The target was a bacterial protein of the DUF3842 family, possibly a single domain of it. Its site comprised a helix, the edge of a neighbouring β-strand and the adjoining loops.

Target sequence: MKIAVIDGQGGGVGKAIVQALKPHLAEIDELLALGTNATATVTMLKSGASIGATGENAIIYNASRVDIIAGPIGIIIANALYGEISPKIASAVAESSATKVLIPIDRCRLIIPGASSRTLQTNIKDAVEQIIALMSEGSS

Starting minibinder, 71 residues: SGRLADLSGKSKEELIRIVRDALARGDGDDALEVIAALAERYNVDFVIRRDPNAPAMRRQLEEILERVEAR

Co-folded model of the target and the binder:
Amino acid sequence: MKIAVIDGQGGGVGKAIVQALKPHLAEIDELLALGTNATATVTMLKSGASIGATGENAIIYNASRVDIIAGPIGIIIANALYGEISPKIASAVAESSATKVLIPIDRCRLIIPGASSRTLQTNIKDAVEQIIALMSEGSS
Amino acid sequence: SGRLADLSGKSKEELIRIVRDALARGDGDDALEVIAALAERYNVDFVIRRDPNAPAMRRQLEEILERVEAR
Repeated sequence: MKIAVIDGQGGGVGKAIVQALKPHLAEIDELLALGTNATATVTMLKSGASIGATGENAIIYNASRVDIIAGPIGIIIANALYGEISPKIASAVAESSATKVLIPIDRCRLIIPGASSRTLQTNIKDAVEQIIALMSEGSS
Repeated sequence: SGRLADLSGKSKEELIRIVRDALARGDGDDALEVIAALAERYNVDFVIRRDPNAPAMRRQLEEILERVEAR
């Protein structure tokens, strides 16, 4: 199974996802770290991603070529992450046929009933559990 | 990590030397952090495939450095 983790800024959400997923990857699985900036990409690579790529073109190219996309919910919101998520990135992620596992964070000005009462760490843990479950379903 | 020195005041040439020194002593994590600072400063996009073969990993990082040097 091919999983893309997309993040920007310092790569903190992406790091946490990669760290938690790494022990659950089979040899045939690929974990792509796609950063809007070099710091986010390297942060995720150091946490165990198989491939790290930086930049808008890499994100757009790979968004349609993976089974799962994970990251902060801002990756589908134009100009989120202080403008690091270009409208093209947001569209490519949103239009992808990949299953999106997205983590709400306070800085997106979103109210999602049920999600706003939970900590970021709880949301990341739940997201990782969902990804692991999807990987088991797709193993054949 | 909290282990890297302040990189913001260092020249391009100093940072490249720091990367090459880290690679020579086998410290890929330090090399990657300094490469991220260089790539961000000089707008270099890159792709890195994790490779347990140290010479293969070094070749990828040297290619990124060459593109930084050209900027």

In the starting complex, the binder's second helix lay against the target helix, and its strand paired with the target strand through backbone hydrogen bonds. All structures and effects described here were computed, and none was measured experimentally.

The Glu40Asp variant was predicted to bind more tightly than the starting design. Glu40, on the binder's second helix, had touched target Asn37 and hydrogen-bonded to target Thr39. Aspartate kept both contacts, added one with target Ala38 and formed hydrogen bonds to the backbone of Ala38 and Thr39. The shorter side chain probably placed its carboxylate well for the free amide groups at the start of the target helix. This variant became the running best.

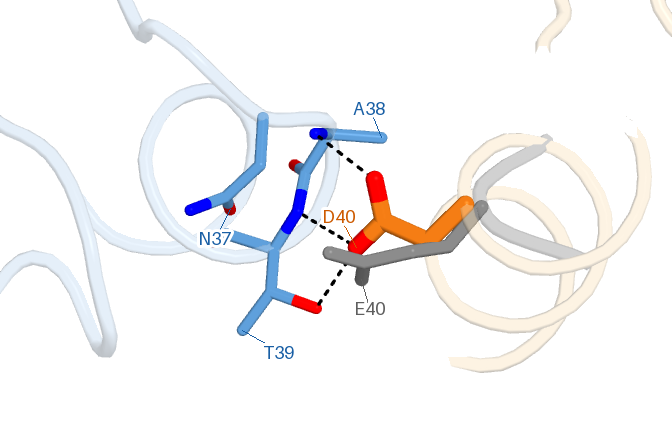
Glu40Asp is shown with the old side chain in gray, the new one in orange and target Asn37, Ala38 and Thr39 in blue. Throughout, dashed lines are the polar contacts of just the one model drawn; the text follows the consensus of the predictions, so the two can differ.

For Leu32Glu, the model indicated impaired binding, and the mutation was dropped. Leu32, on the same binder helix, had rested against target Val42 and Leu45, whereas glutamate contacted target Lys46 instead. Hydrogen bonds gained elsewhere apparently did not make up for leaving this hydrophobic patch without a nonpolar partner.

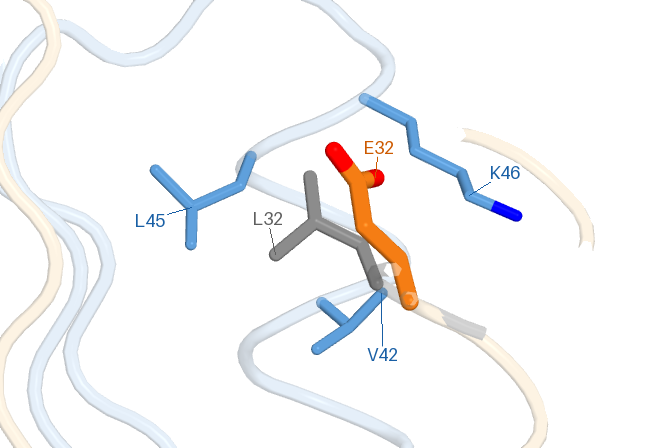
Leu32Glu is shown with target Val42, Leu45 and Lys46.

According to the model, Leu32Arg/Phe46Tyr probably impaired recognition of the target severely. No reliable complex was obtained. In the running best, binder Leu32 covered target Val42 and Leu45, and Phe46 on the binder strand covered target Ala38 and Val42. A charge and a hydroxyl may both have been costly to bury there, but their effects could not be separated. Neither was kept.

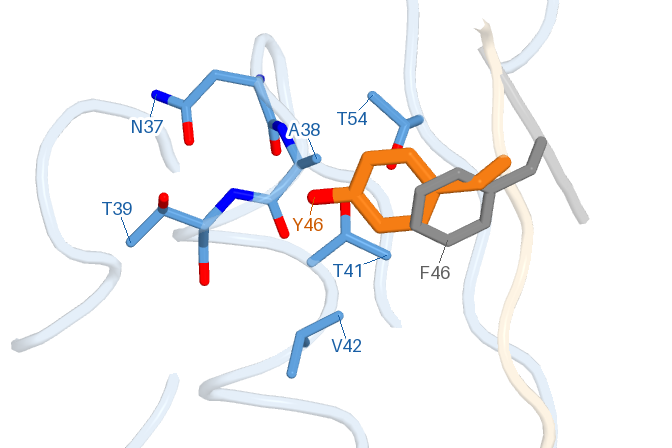
Phe46Tyr is shown with the variant laid onto the earlier design's pose, beside target Asn37, Ala38, Thr39, Thr41, Val42 and Thr54.

Predicted binding after Ala36Ile was far worse than that of the running best. Ala36, on the binder's second helix, sat against target Ala38 and Val42. Isoleucine also reached target Thr39, but binder Asp29 lost its contact with target Lys46, and binder Asp40 its contact with target Asn37. The bulkier, branched side chain may have wedged the helices apart, and alanine was retained.

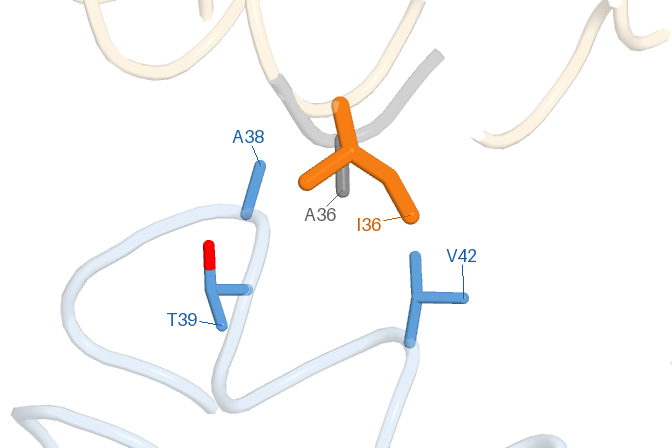
Ala36Ile is shown with target Ala38, Thr39 and Val42.

The modelled interaction between the target and the Ile48Ser variant suffered greatly. Ile48, on the binder strand, had leaned on target Leu45 while its backbone paired with target Gly52. With serine, the binder could not be placed with confidence. A small polar side chain probably gave up the hydrophobic contact and supported the strand less well. The running best was unchanged.

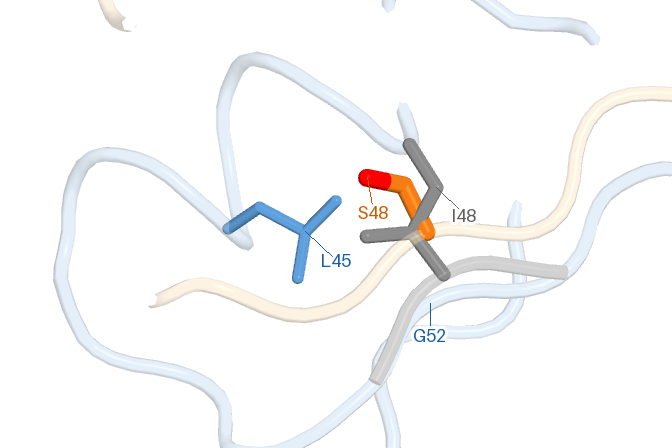
Ile48Ser is shown with target Leu45 and Gly52.

The Ala39Glu/Arg49Tyr variant was assessed next, and its computed binding was much weaker than that of the running best. Ala39 on the binder helix had only grazed target Ala38, while Arg49 on the binder strand had formed a salt bridge with target Glu30 and lain against target Ile51. Loss of that charge pair or crowding by the new glutamate could have contributed, but there was no dependable structure to distinguish them. Both mutations were discarded.

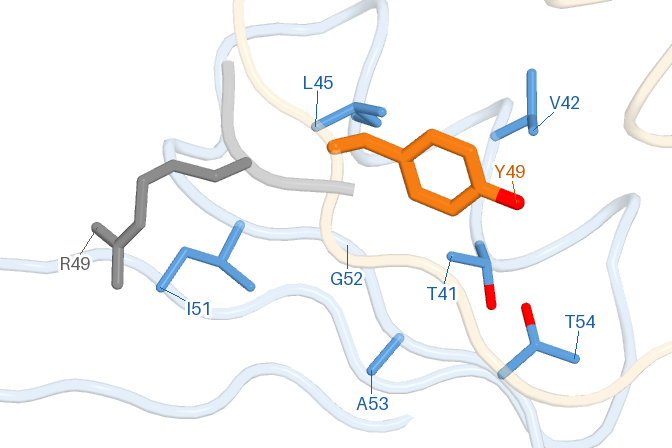
Arg49Tyr is shown with the variant laid onto the earlier design's pose, beside target Thr41, Val42, Leu45, Ile51, Gly52, Ala53 and Thr54.

The Leu32Phe/Glu33Val variant was expected to bind less tightly than the running best and was set aside. On the binder helix, phenylalanine kept leucine's contacts with target Val42 and Leu45, but valine replaced a salt bridge to target Lys46 with a marginal contact. Binder Ile48 also shifted from target Leu45 to Gly52. Either the missing charge or the added aromatic bulk may have been responsible.

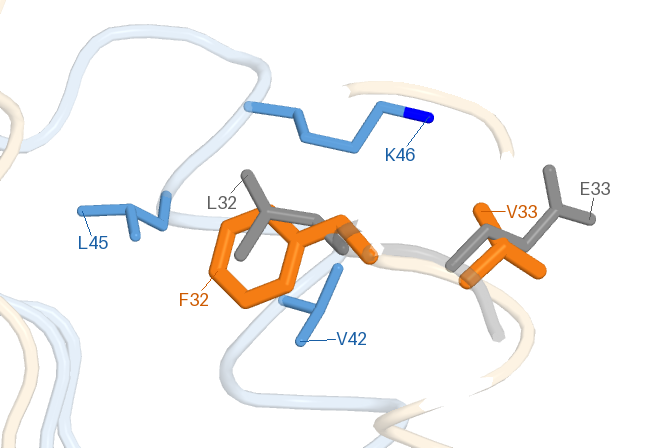
Leu32Phe/Glu33Val is shown with target Val42, Leu45 and Lys46.

For Phe46Ile/Ile48Trp, the model reported impaired binding. Both binder strand positions kept their backbone hydrogen bonds, to target Thr54 and Gly52 respectively. Ile46 still touched target Ala38 but no longer reached Val42, and Trp48 met target Leu45 as isoleucine had. The smaller residue may have covered too little, or the large indole may have fitted poorly. The pair was not carried forward.

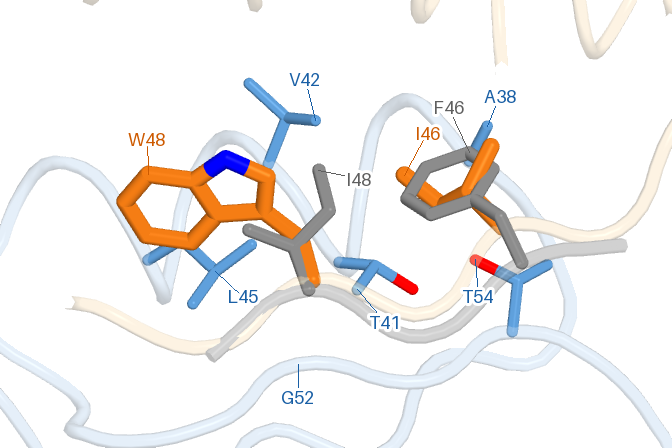
Phe46Ile/Ile48Trp is shown with target Ala38, Thr41, Val42, Leu45, Gly52 and Thr54.

By the model's estimate, Phe46Glu probably caused a large loss of recognition. The binder's phenyl ring had lain against target Ala38 and Val42, and no convincing bound arrangement emerged with glutamate in its place. This single mutation suggested that the nonpolar surface could not repay the cost of stripping water from a carboxylate. It was rejected.

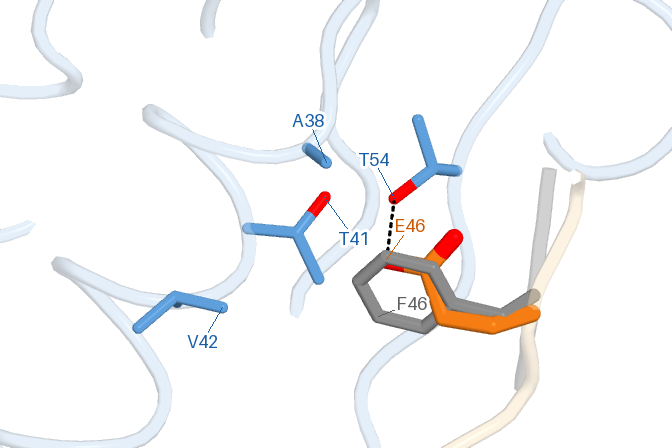
Phe46Glu is shown with target Ala38, Thr41, Val42 and Thr54.

Computed binding after Arg50Ser was on par with that of the running best, which stayed in place. Arg50, in the loop after the binder strand, had hydrogen-bonded to the backbone of target Leu45 and Ala49. Serine lost those bonds but preserved the packing and backbone pairing with target Ser50. The main chain thus seemed to matter more here than the long, flexible side chain.

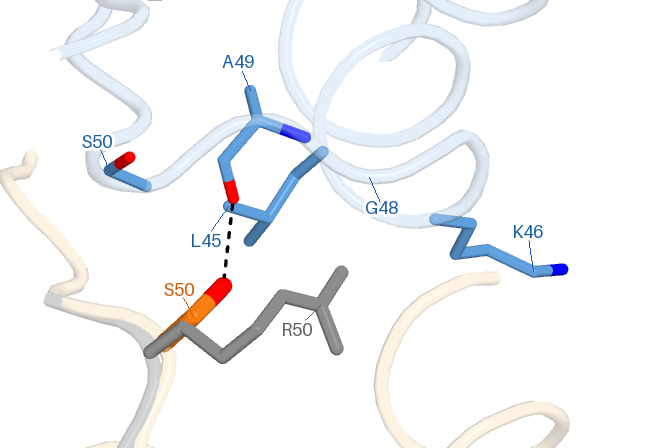
Binder Arg50Ser is shown with target Leu45, Lys46, Gly48, Ala49 and Ser50.

The predicted interaction with the target was essentially unaffected by Ile48Val. Valine maintained both the contact with target Leu45 and the backbone bond to target Gly52. It is one carbon smaller than isoleucine but still hydrophobic and well suited to a strand, which probably explained why it was tolerated where serine was not. The running best kept Ile48.

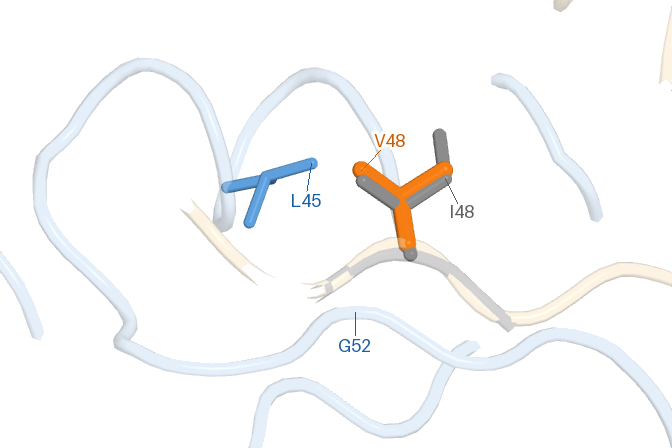
Ile48Val is shown with target Leu45 and Gly52.

When Glu13Ala/Ile48Leu was assessed, its modelled binding was comparable to that of the running best. Position 13, on the binder's first helix, made no persistent target contact with either residue. Leu48 reproduced the contacts with target Leu45 and Gly52, consistent with a need for an aliphatic side chain rather than one exact shape. Neither mutation was adopted.

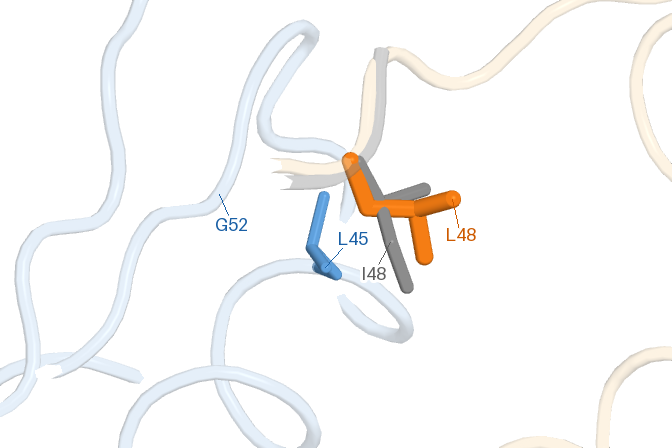
Ile48Leu is shown with target Leu45 and Gly52.

The Asp40Ala/Asp45His variant was predicted to bind far less tightly than the running best and was dropped. Alanine lost the hydrogen bonds from binder Asp40 to target Ala38 and Thr39, and only brushed Ala38. In the loop before the binder strand, His45 hydrogen-bonded to target Thr54, which Asp45 had simply touched. The lost bonds at position 40 were the likelier cause, although neither mutation was examined alone.

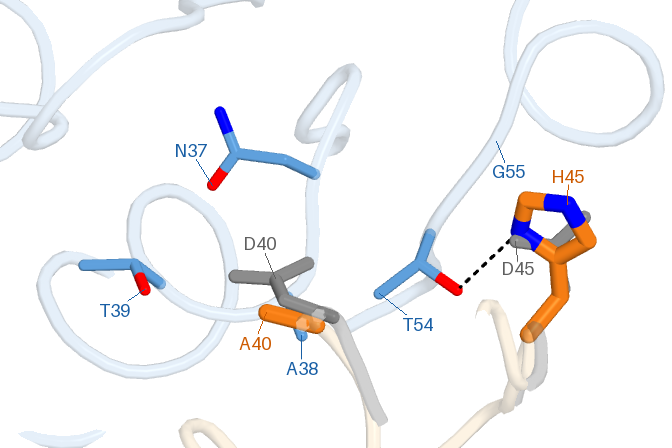
Asp40Ala/Asp45His is shown with target Asn37, Ala38, Thr39, Thr54 and Gly55.

For Asp40Pro/Phe46Gly, the model indicated severely impaired binding, and no trustworthy complex resulted. The mutations removed both the carboxylate that engaged target Ala38 and Thr39 and the ring that covered target Ala38 and Val42. Proline also tends to disrupt helices and glycine to loosen strands, so the binder's fold may have suffered too. Neither was retained.

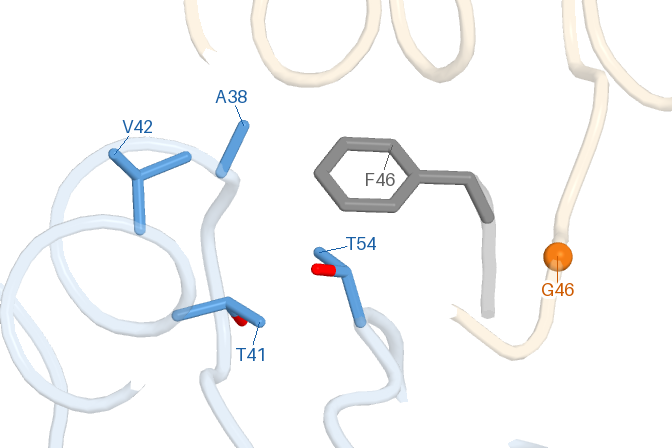
Phe46Gly is shown with target Ala38, Thr41, Val42 and Thr54.

According to the model, Val34Ala/Phe46Ile probably enhanced recognition of the target. Position 34, on the binder's second helix, had no lasting target contact before or after. Binder Ile46 kept the contact with target Ala38 and the backbone bond to target Thr54, but lost target Val42. These contacts did not explain the gain, and neither mutation could be credited alone. The result did suggest that Ile46 was acceptable and that tryptophan may have been the liability in Phe46Ile/Ile48Trp. Both mutations joined Asp40 in the new running best.

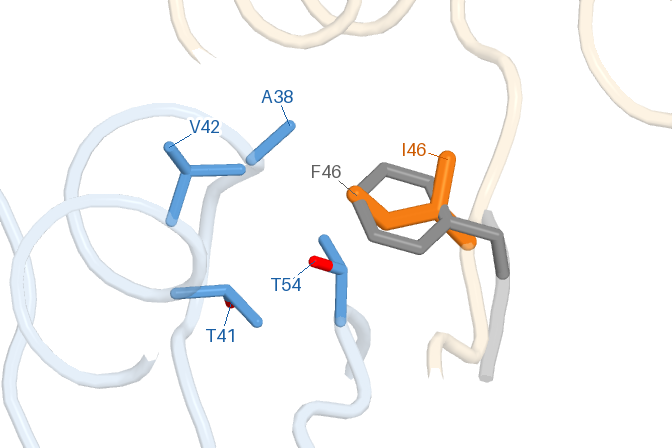
Phe46Ile is shown with target Ala38, Thr41, Val42 and Thr54.

Predicted binding after Asp40Leu/Val47His was much worse than that of the new running best. Leucine, similar to aspartate in shape but nonpolar, lost the hydrogen bonds and only skimmed target Asn37, Ala38 and Thr39. On the binder strand, His47 made only glancing contact with the target strand, as valine had. This again pointed to the carboxylate at position 40, without excluding a cost from histidine. The pair was discarded.

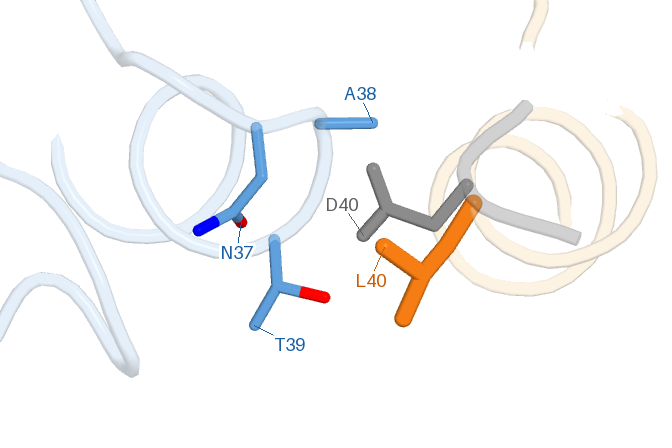
Asp40Leu is shown with target Asn37, Ala38 and Thr39.

The computed interaction between the target and the Asp29Lys/Ile46Phe variant suffered, and the running best stood. Position 29 on the binder helix still contacted target Lys46, but now presented a like charge instead of an opposite one. The restored Phe46 touched target Thr41 and Thr54 as well as Ala38, and binder Arg49 gained a salt bridge with target Glu30. Repulsion between the lysines may have outweighed these additions, although the return to phenylalanine could also have contributed.

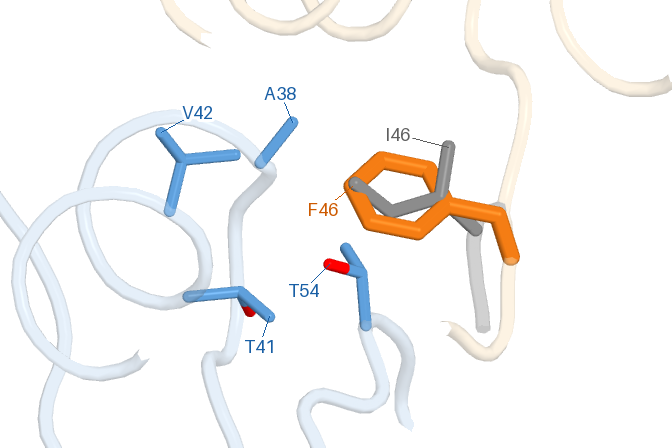
Ile46Phe is shown with target Ala38, Thr41, Val42 and Thr54.

The best design overall was Val34Ala/Glu40Asp/Phe46Ile. It was predicted to bind better than the starting design, and its interface was modelled with confidence.

Final sequence: SGRLADLSGKSKEELIRIVRDALARGDGDDALEAIAALADRYNVDIVIRRDPNAPAMRRQLEEILERVEAR

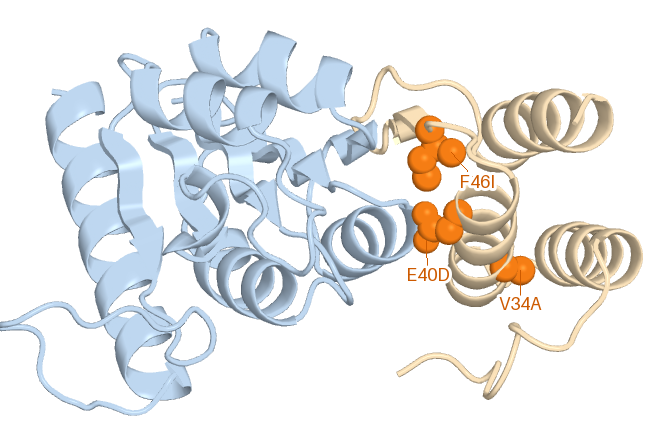
The whole final complex is shown with the target in pale blue, the binder in pale orange and the side chains that differ from the start as orange spheres.

Taken together, the predictions favored a binder that capped the start of the target helix, covered its nonpolar face and paired with the adjacent strand. Aspartate at binder position 40, bonded to target Ala38 and Thr39, was the only gain traced to a single mutation. Facing target Ala38, Val42 and Leu45, the favored binder residues were leucine at 32, a small alanine at 36, a hydrophobic residue at 46 (best as isoleucine together with Ala34) and isoleucine, valine or leucine at 48. The backbones of binder residues 46, 48 and 50 paired with target Thr54, Gly52 and Ser50, and position 50 accepted serine as readily as arginine.

The predictions disfavored charge at binder positions 32 and 46, bulk at 36 and a small polar residue at 48. On the less certain evidence of paired mutations, they also argued against nonpolar residues at 40 and tryptophan at 48, and for keeping acidic residues at 29 and 33 near target Lys46 and arginine at 49 near target Glu30 and Ile51.